# Shaping a minibinder against CheD

The target is a probable chemoreceptor glutamine deamidase, CheD, from Eubacteriales. The sequence shown may represent one domain of the protein.

Target sequence: MAQKIVEIADLKTGGKNDELVTYALGSCVGICMYDEGLHIGGLLHAMLPDAYAGSMEHMDGRRDMCPERYVNTGIERLYKTLCVRGADSGNLKVKIIGGANMFSFDFSDKNMDIGTQNVIQSKRILSEMGIPVVAQMTGGTVGRTIKFYPGDARVEISATDGTKHII

The binder is a 72-residue miniprotein with three helices.

Starting sequence: SDREIFMELVRQMEEVIAAFRRGQITKDQFESAFWTLLYNASLYAAGNPRREAMLDEQLDEHDRALEEAAAQ

Predicted structure:
């Protein structure tokens, strides 16, 4: 069992004997995408809903834009990476974790709830791509650490309130 | 107002950069807070060259702070 740590605004892929881990999912989302028959998958730790919102294309584009920072571009990158590794696009499934409201910003604009927007955007783009979301643990106010095992598609979740789940 | 919200987001970015430079928050905490603030502020800057320039300055300072930390 080889452990691969997925940092913030990053993604990694793995196979049957791999464990993909990401820490500190507050408002960020962990996207676990996999082909169950081939025992391959990947884990994306995305921070923000949309690479093209507001002035973000200008801001991040100065730095050759980091697709993994955003849900929409990050999910597309994860999909392409898995397909290059042999995944059948028609067999892909996703589990979503995270999207909590962890920041105490005093803004009443609903566009400021990044955690909720990350989940909404994840579901939107996956629906447009025809990829089913088969499980989720999202929202709330807890931080989460996840371990994703492409070999059997399970996700082990440890929350900051001491609870543990497997989905 | 939009201007007041935008200026407060810029002020908060300045504070986050300063906290990181003083060693008060980790690199991961800095990145999470800064990019969230920049994203929110960018919603008020689209189509406004002066506001975009102010965000360019904050991103430049963010990059300098990371370079300073990496040099230590």
């Amino acid at each position: 069992m080889a452990q691969k740590i997925v940092e913030i605004a990053d993604l990694k892929t793995g196979g049957k004997n791999d464990e993909l881990v990401t820490y500190a999912l507050g408002s960020c989302v962990g996207i676990c995408m996999y082909d169950e028959g081939l025992h391959i998958g990947g884990l994306l730790h995305a921070m923000l809903p949309d690479a093209y919102a507001g002035s973000m294309e200008h801001m991040d584009g100065r730095r050759d834009m980091c697709p993994e920072r955003y849900v929409n571009t990050g999910i597309e990158r994860l999909y392409k990476t898995l397909c290059v590794r042999g995944a059948d696009s028609g067999n892909l499934k996703v589990k979503i974790i995270g999207g909590a409201n962890m920041f105490s910003f005093d803004f009443s604009d609903k566009n400021m709830d990044i955690g909720t927007q990350n989940v909404i955007q994840s579901k939107r783009i996956l629906s447009e791509m025809g990829i089913p979301v088969v499980a989720q643990m999202t929202g709330g106010t807890v931080g989460r650490t996840i371990k994703f095992y492409p070999g059997d598609a399970r996700v082990e979740i440890s929350a900051t309130d001491g609870t543990k789940h497997i989905i | 107002s939009d201007r007041e919200i935008f200026m407060e987001l810029v002020r908060q970015m300045e504070e986050v950069i300063a906290a990181f430079r003083r060693g008060q928050i980790t690199k991961d905490q800095f990145e999470s807070a800064f990019w969230t603030l920049l994203y929110n502020a960018s919603l008020y800057a689209a189509g406004n060259p002066r506001r975009e320039a102010m965000l360019d300055e904050q991103l430049d300072e963010h990059d300098r702070a990371l370079e300073e930390a990496a040099a230590q």

The site on CheD combines helices and loops. A stretch from Met47 to Tyr70 offers nonpolar side chains, exposed backbone and the positive charges of Arg62, Arg63 and Arg69. Target Phe105, Phe107, Met112 and Ile114 supply further hydrophobic surface, and the site also takes in Glu7, Ile8, Ser27 and Cys28.

All structures and outcomes here are computed, not measured. Each trial is compared with the reference, meaning the best design so far, beginning with the starting sequence.

## 1. W35D/S42I

Does W35D/S42I weaken the modelled interaction between binder and target?

Prediction: Yes, severely, and the starting design remains the reference.

In binder helix 2, Trp35 lies against target Met47, Met56, Asp60, Arg63 and Arg69, while binder Ser42 shares a backbone hydrogen bond with target Ser55. The variant cannot be placed reliably, so its contacts are unknown. Trading a broad ring for a small charged group plausibly strips away packing, and isoleucine may crowd the target loop, but the two effects cannot be separated.

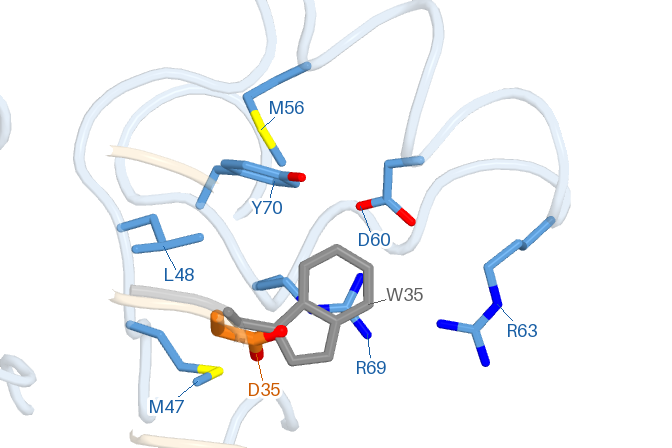
W35D is overlaid on the reference pose near target Met47, Met56, Arg63 and Arg69, with the old side chain gray, the new one orange and target residues blue. Throughout, dashed lines are the polar contacts of just the one model drawn; a bond that most other predictions lack is treated as absent in the text.

## 2. N40L

How should we classify the effect of N40L on computed affinity: enhancing, neutral or detrimental?

Prediction: Enhancing, and N40L is carried forward.

Asn40, in binder helix 2, rests against target Met112. Leucine keeps that contact and adds target Phe105 and Ile114, while binder Leu9 also reaches Phe105. A hydrocarbon side chain probably suits these oily neighbours better than an amide, which is costly to take out of water.

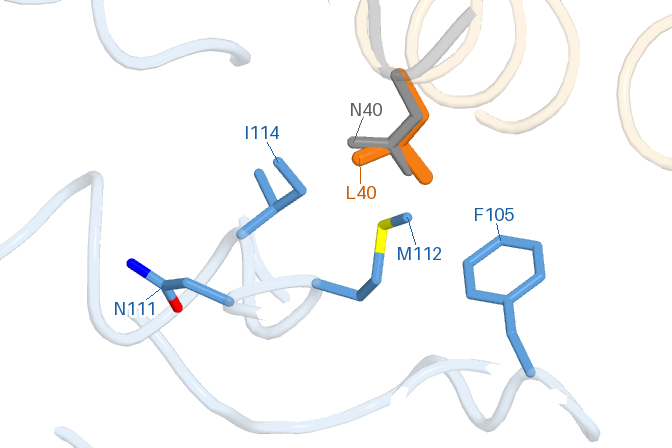
N40L is shown with target Phe105, Met112 and Ile114.

## 3. I5T/R50E

A quick check on I5T/R50E: gain, loss or wash?

Prediction: Gain, so both replacements enter the reference.

In binder helix 1, Ile5 contacts target Phe107, whereas threonine only grazes target Met112. Position 50, in binder helix 3, has no consistent partner as arginine or glutamate. Binder Leu9 and Leu40 also lose touch with target Phe105. The contacts do not explain the improvement, and neither replacement can be credited alone.

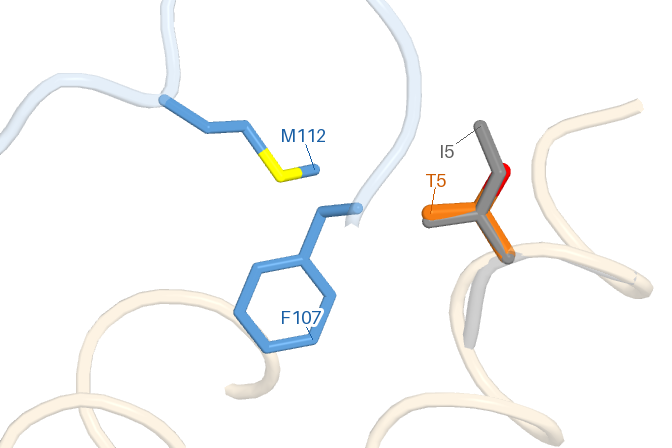
I5T is shown with target Phe107 and Met112.

## 4. D28W

Is D28W expected to loosen the binder's hold?

Prediction: No, the interaction is essentially unaffected, and the reference stands.

Asp28, in binder helix 2, sits near the likewise negative target Glu7. Tryptophan removes that pairing and leans on target Ala24, while binder Thr5 gains a hydrogen bond to target Asp109. The repulsion may be too mild for its removal to matter.

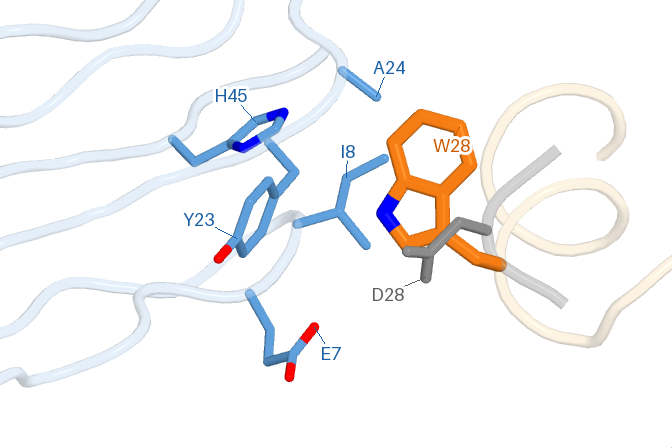
D28W is shown with target Glu7, Ile8 and Ala24.

## 5. L55I

Is L55I enhancing, neutral or detrimental for predicted affinity?

Prediction: Neutral, and the reference keeps Leu55.

Both isomers contact target Met59 from binder helix 3. That methionine gains binder Asp56 as a neighbour and loses binder Leu38. Its flexible side chain may accommodate either branching pattern.

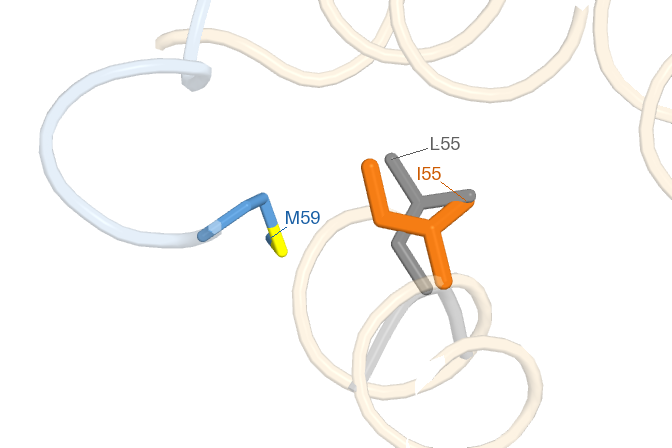
L55I is shown beside target Met59.

## 6. W35L

What about W35L: gain, loss or wash?

Prediction: Loss, so Trp35 stays.

Leucine at this helix 2 position retains target Arg69 but gives up Met47, Met56, Asp60 and Arg63. The salt bridge from binder Asp63 to target Arg63 also disappears. Being hydrophobic is apparently insufficient here: the wide indole ring can span methionines and arginine side chains that leucine cannot reach together.

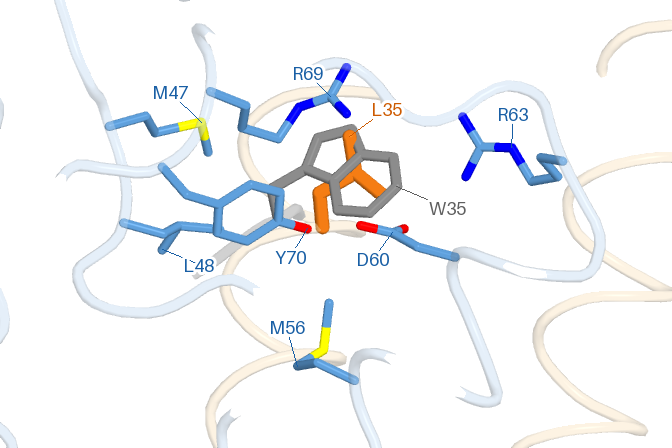
W35L is shown with target Met47, Met56, Asp60, Arg63 and Arg69.

## 7. Y39L

Does Y39L weaken the computed interaction?

Prediction: Yes, by a large margin, and the reference is unchanged.

Tyr39, in binder helix 2, nestles among target Leu48, Pro49, Ala53, Met56 and Ile114. Leucine misses Ala53 and Ile114, and binder Leu40 loses Ile114 too. New contacts elsewhere, including binder Glu8 with target Phe107, do not compensate. The long aromatic side chain seems to link two parts of the site.

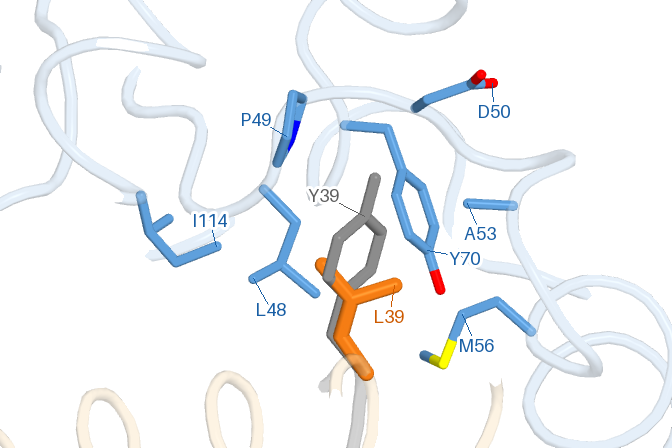
Y39L is shown with target Leu48, Pro49, Ala53, Met56 and Ile114.

## 8. A33F/S42T

Where does A33F/S42T fall in modelled affinity: enhancing, neutral or detrimental?

Prediction: Detrimental, and neither replacement is kept.

Both lie in binder helix 2. Phe33 reaches target Phe103, where alanine has no lasting contact. Binder Thr42 preserves serine's contacts with target Ser55 and Met56 and adds Gly54. These gains do not account for the decline. A branched residue at 42 might fit awkwardly against the loop, but the new phenylalanine could equally be responsible.

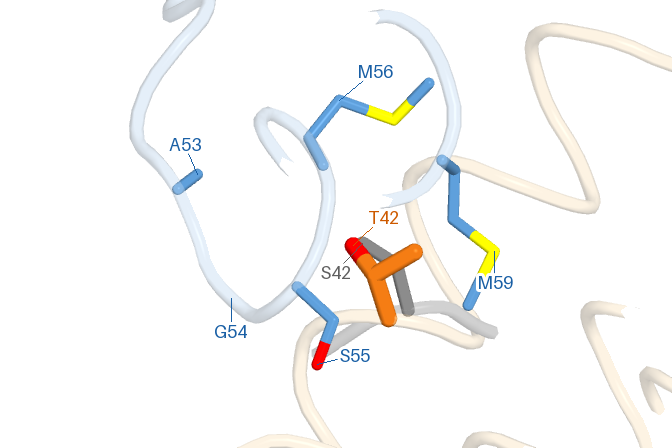
S42T is shown with target Gly54, Ser55 and Met56.

## 9. A41G

Is A41G a gain, a loss or a wash?

Prediction: A wash, and Ala41 remains.

Neither residue engages the target consistently from this spot in binder helix 2. Elsewhere, binder Asp56 loses its packing against target Arg62. Glycine generally destabilizes helices, but no clear cost appears in this comparison.

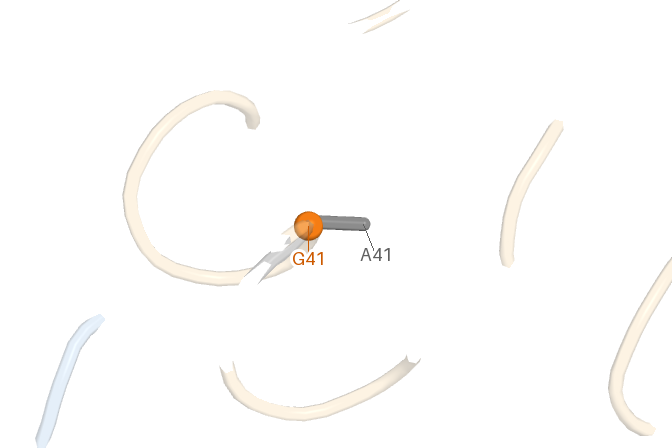
A41G is shown with no target residue near enough to draw.

## 10. L37Y/D60E

Should we expect L37Y/D60E to weaken the interaction?

Prediction: No, it is about the same, and the reference holds.

Leu37, in binder helix 2, only brushes target Phe105, and tyrosine finds no regular partner. In binder helix 3, Glu60 fails to maintain aspartate's salt bridge to target Arg62. That bridge appears dispensable, perhaps because water competes well for the charged groups.

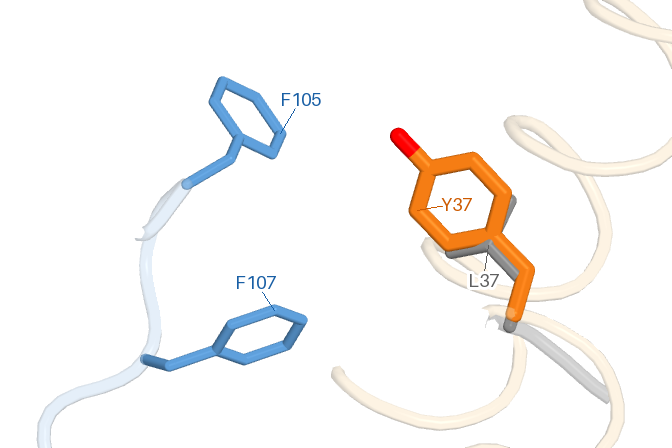
L37Y is shown with target Phe105 and Phe107.

## 11. E52L/D56E

Which describes the effect of E52L/D56E on predicted affinity: enhancing, neutral or detrimental?

Prediction: Detrimental, so both replacements are dropped.

In binder helix 3, Glu52 hydrogen-bonds to target Ser55 and lies against Ser55 and Met59, which leucine scarcely reaches. Binder Glu56 keeps aspartate's hydrogen bond to target His58 and still touches Arg62, but loses the salt bridge and backbone hydrogen bond there. Binder Ala46 also parts from target Gly54 and Ser55. Looser seating along this stretch may explain the result, though neither replacement is isolated.

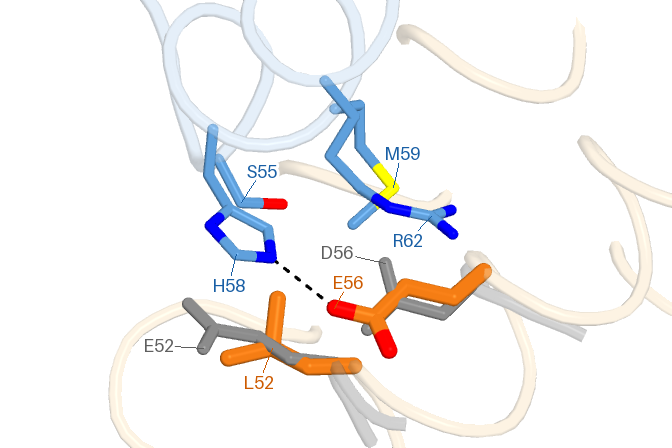
E52L/D56E is shown with target Ser55, His58, Met59 and Arg62.

## 12. D56T/D60E

Now take D56T/D60E: gain, loss or wash?

Prediction: Wash, leaving the reference as it is.

These helix 3 replacements remove the salt bridges to target Arg62 and the hydrogen bond to target His58. Binder Ala46 and Glu52 also lose their hydrogen bonds to target Ser55. Lost polar bonds alone are therefore an unlikely explanation for trial 11, where reduced packing or the longer side chain at binder position 56 may matter more.

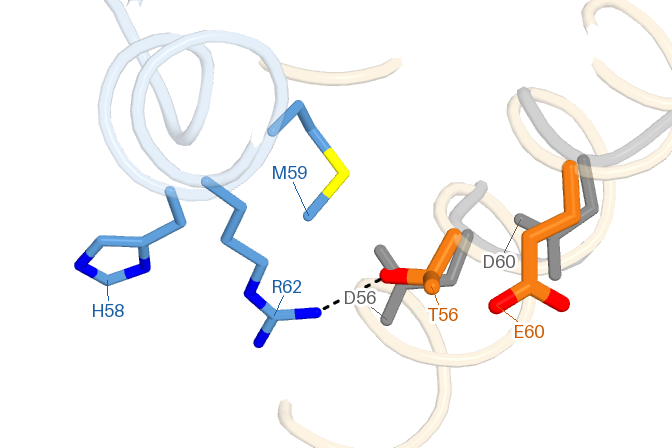
D56T/D60E is shown with target His58, Met59 and Arg62.

## 13. L37Y/A46N

Does L37Y/A46N make the modelled interaction weaker?

Prediction: No, it hardly changes, and neither replacement is adopted.

This time Tyr37, in binder helix 2, settles against target Phe103 and Phe105, going beyond leucine's glancing contact. In the following binder loop, Asn46 keeps alanine's contact with target Gly54 and backbone hydrogen bond to Ser55. An interaction made through backbone plausibly tolerates a different side chain.

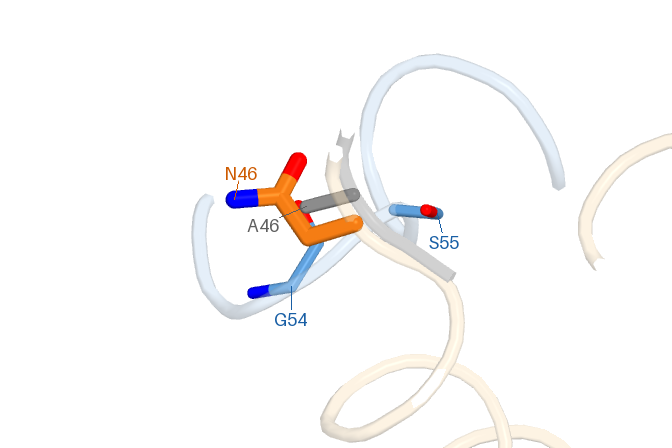
A46N is shown with target Gly54 and Ser55.

## 14. Y39L/A45V

For computed affinity, is Y39L/A45V enhancing, neutral or detrimental?

Prediction: Strongly detrimental, and the reference stays.

In binder helix 2, Leu39 holds only target Leu48 and Met56 out of tyrosine's partners, while position 45 skims target Ser55 before and after. Binder Leu40 again loses target Ile114, and binder Ser42 loses target Met56. Since Y39L alone causes a large drop, it is probably the main cause here.

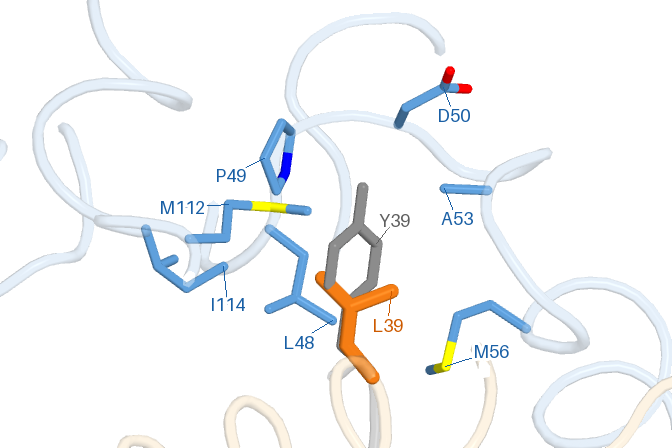
Y39L is shown among target Leu48, Pro49, Ala53, Met56 and Ile114.

## 15. M7R/S32I

How does M7R/S32I come out: gain, loss or wash?

Prediction: Gain, and the pair joins the reference.

Ser32, in binder helix 2, makes only faint contact with target Ile8 and Met47. Isoleucine fits against target Ile8 and Cys28, and binder Leu40 regains target Phe105. Position 7, in binder helix 1, has no persistent contact either way. Better hydrophobic filling at 32 is a reasonable inference, but a contribution from M7R cannot be excluded.

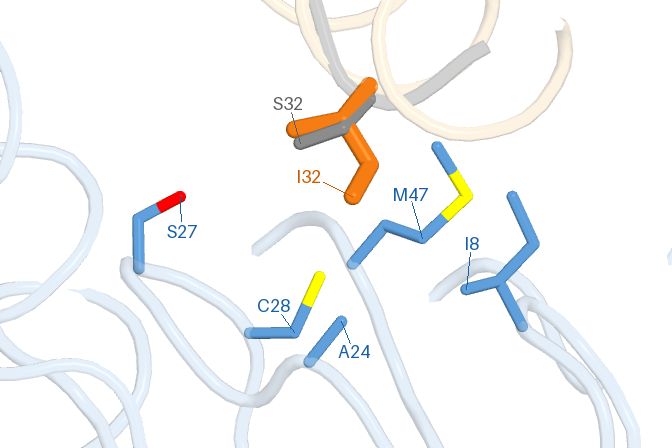
S32I is shown with target Ile8, Cys28 and Met47.

## 16. D28V/L38V

Is the predicted interaction weaker with D28V/L38V?

Prediction: No, it is essentially level, and the reference is retained.

In binder helix 2, Val28 removes the negative charge near target Glu7, again without evident benefit. Binder Val38 reaches target Met56 and Met59 just as leucine does, suggesting some latitude in size. Elsewhere, the binder gains contact with target Phe103 and loses some with Phe105 and Phe107.

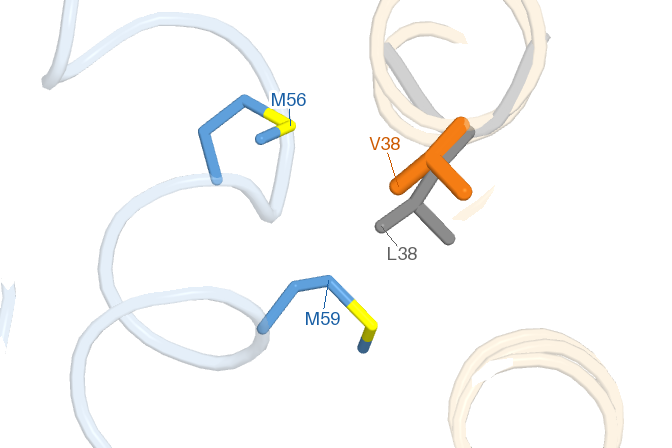
L38V is shown with target Met56 and Met59.

## 17. Y39I/D60Q

How would you class the expected effect of Y39I/D60Q on affinity: enhancing, neutral or detrimental?

Prediction: Heavily detrimental, so neither is carried forward.

Ile39, in binder helix 2, keeps target Leu48, Ala53 and Met56 but lacks tyrosine's reach to Pro49 and Ile114. Gln60, in binder helix 3, forfeits the salt bridge to target Arg62. Losing that bridge is tolerated in trials 10 and 12, which makes the missing tyrosine the likelier cause.

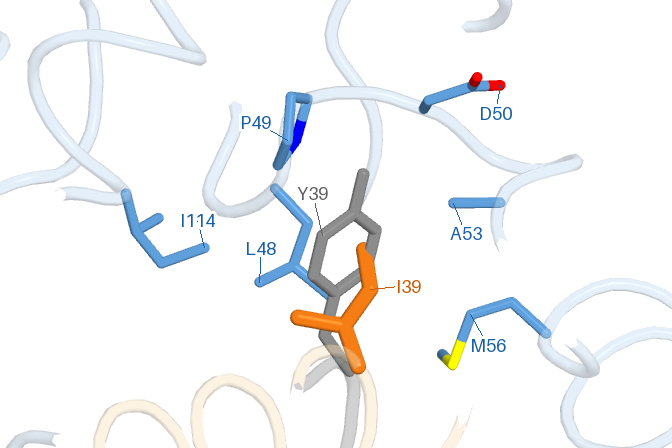
Y39I is shown with target Leu48, Pro49, Ala53, Met56 and Ile114.

## The resulting design and what CheD asks of a binder

The best design overall comes from trial 15 and carries I5T/M7R/S32I/N40L/R50E. It is predicted to be far better than the start, with a confidently modelled interface.

Final sequence: SDRETFRELVRQMEEVIAAFRRGQITKDQFEIAFWTLLYLASLYAAGNPEREAMLDEQLDEHDRALEEAAAQ

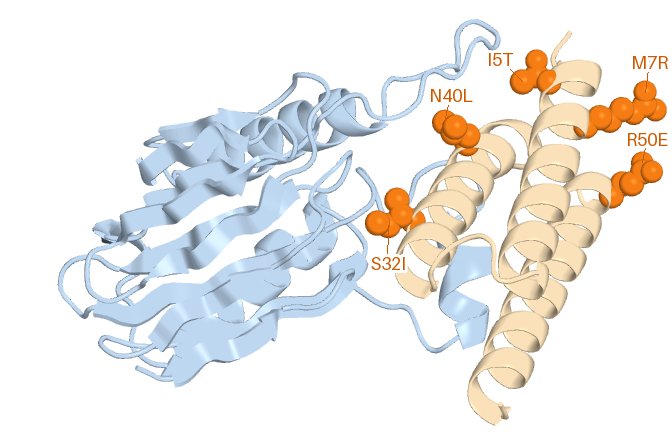
The whole final complex shows the target in pale blue and the binder in pale orange, with side chains that differ from the start as orange spheres.

The predictions favor an interface carried by binder helix 2, with large aromatic residues at its centre. Binder Trp35 spans target Met47, Met56 and the nearby arginines, while binder Tyr39 connects the target loop around Leu48 with Ile114. On the flanks, the predictions favor aliphatic side chains: leucine at binder position 40, facing target Phe105 and Ile114, and probably isoleucine at 32, facing target Ile8 and Cys28. I5T/R50E is favored as a pair, for reasons the contacts leave open.

Binder positions 28, 37, 38, 41, 46 and 55 tolerate the replacements tried, and the salt bridges to target Arg62 appear optional. Branched residues at binder position 42 and the E52L/D56E pair deserve caution, although that evidence comes only from combined replacements. Above all, the predictions argue against exchanging binder Trp35 or Tyr39 for a smaller, nonaromatic side chain, even a hydrophobic one.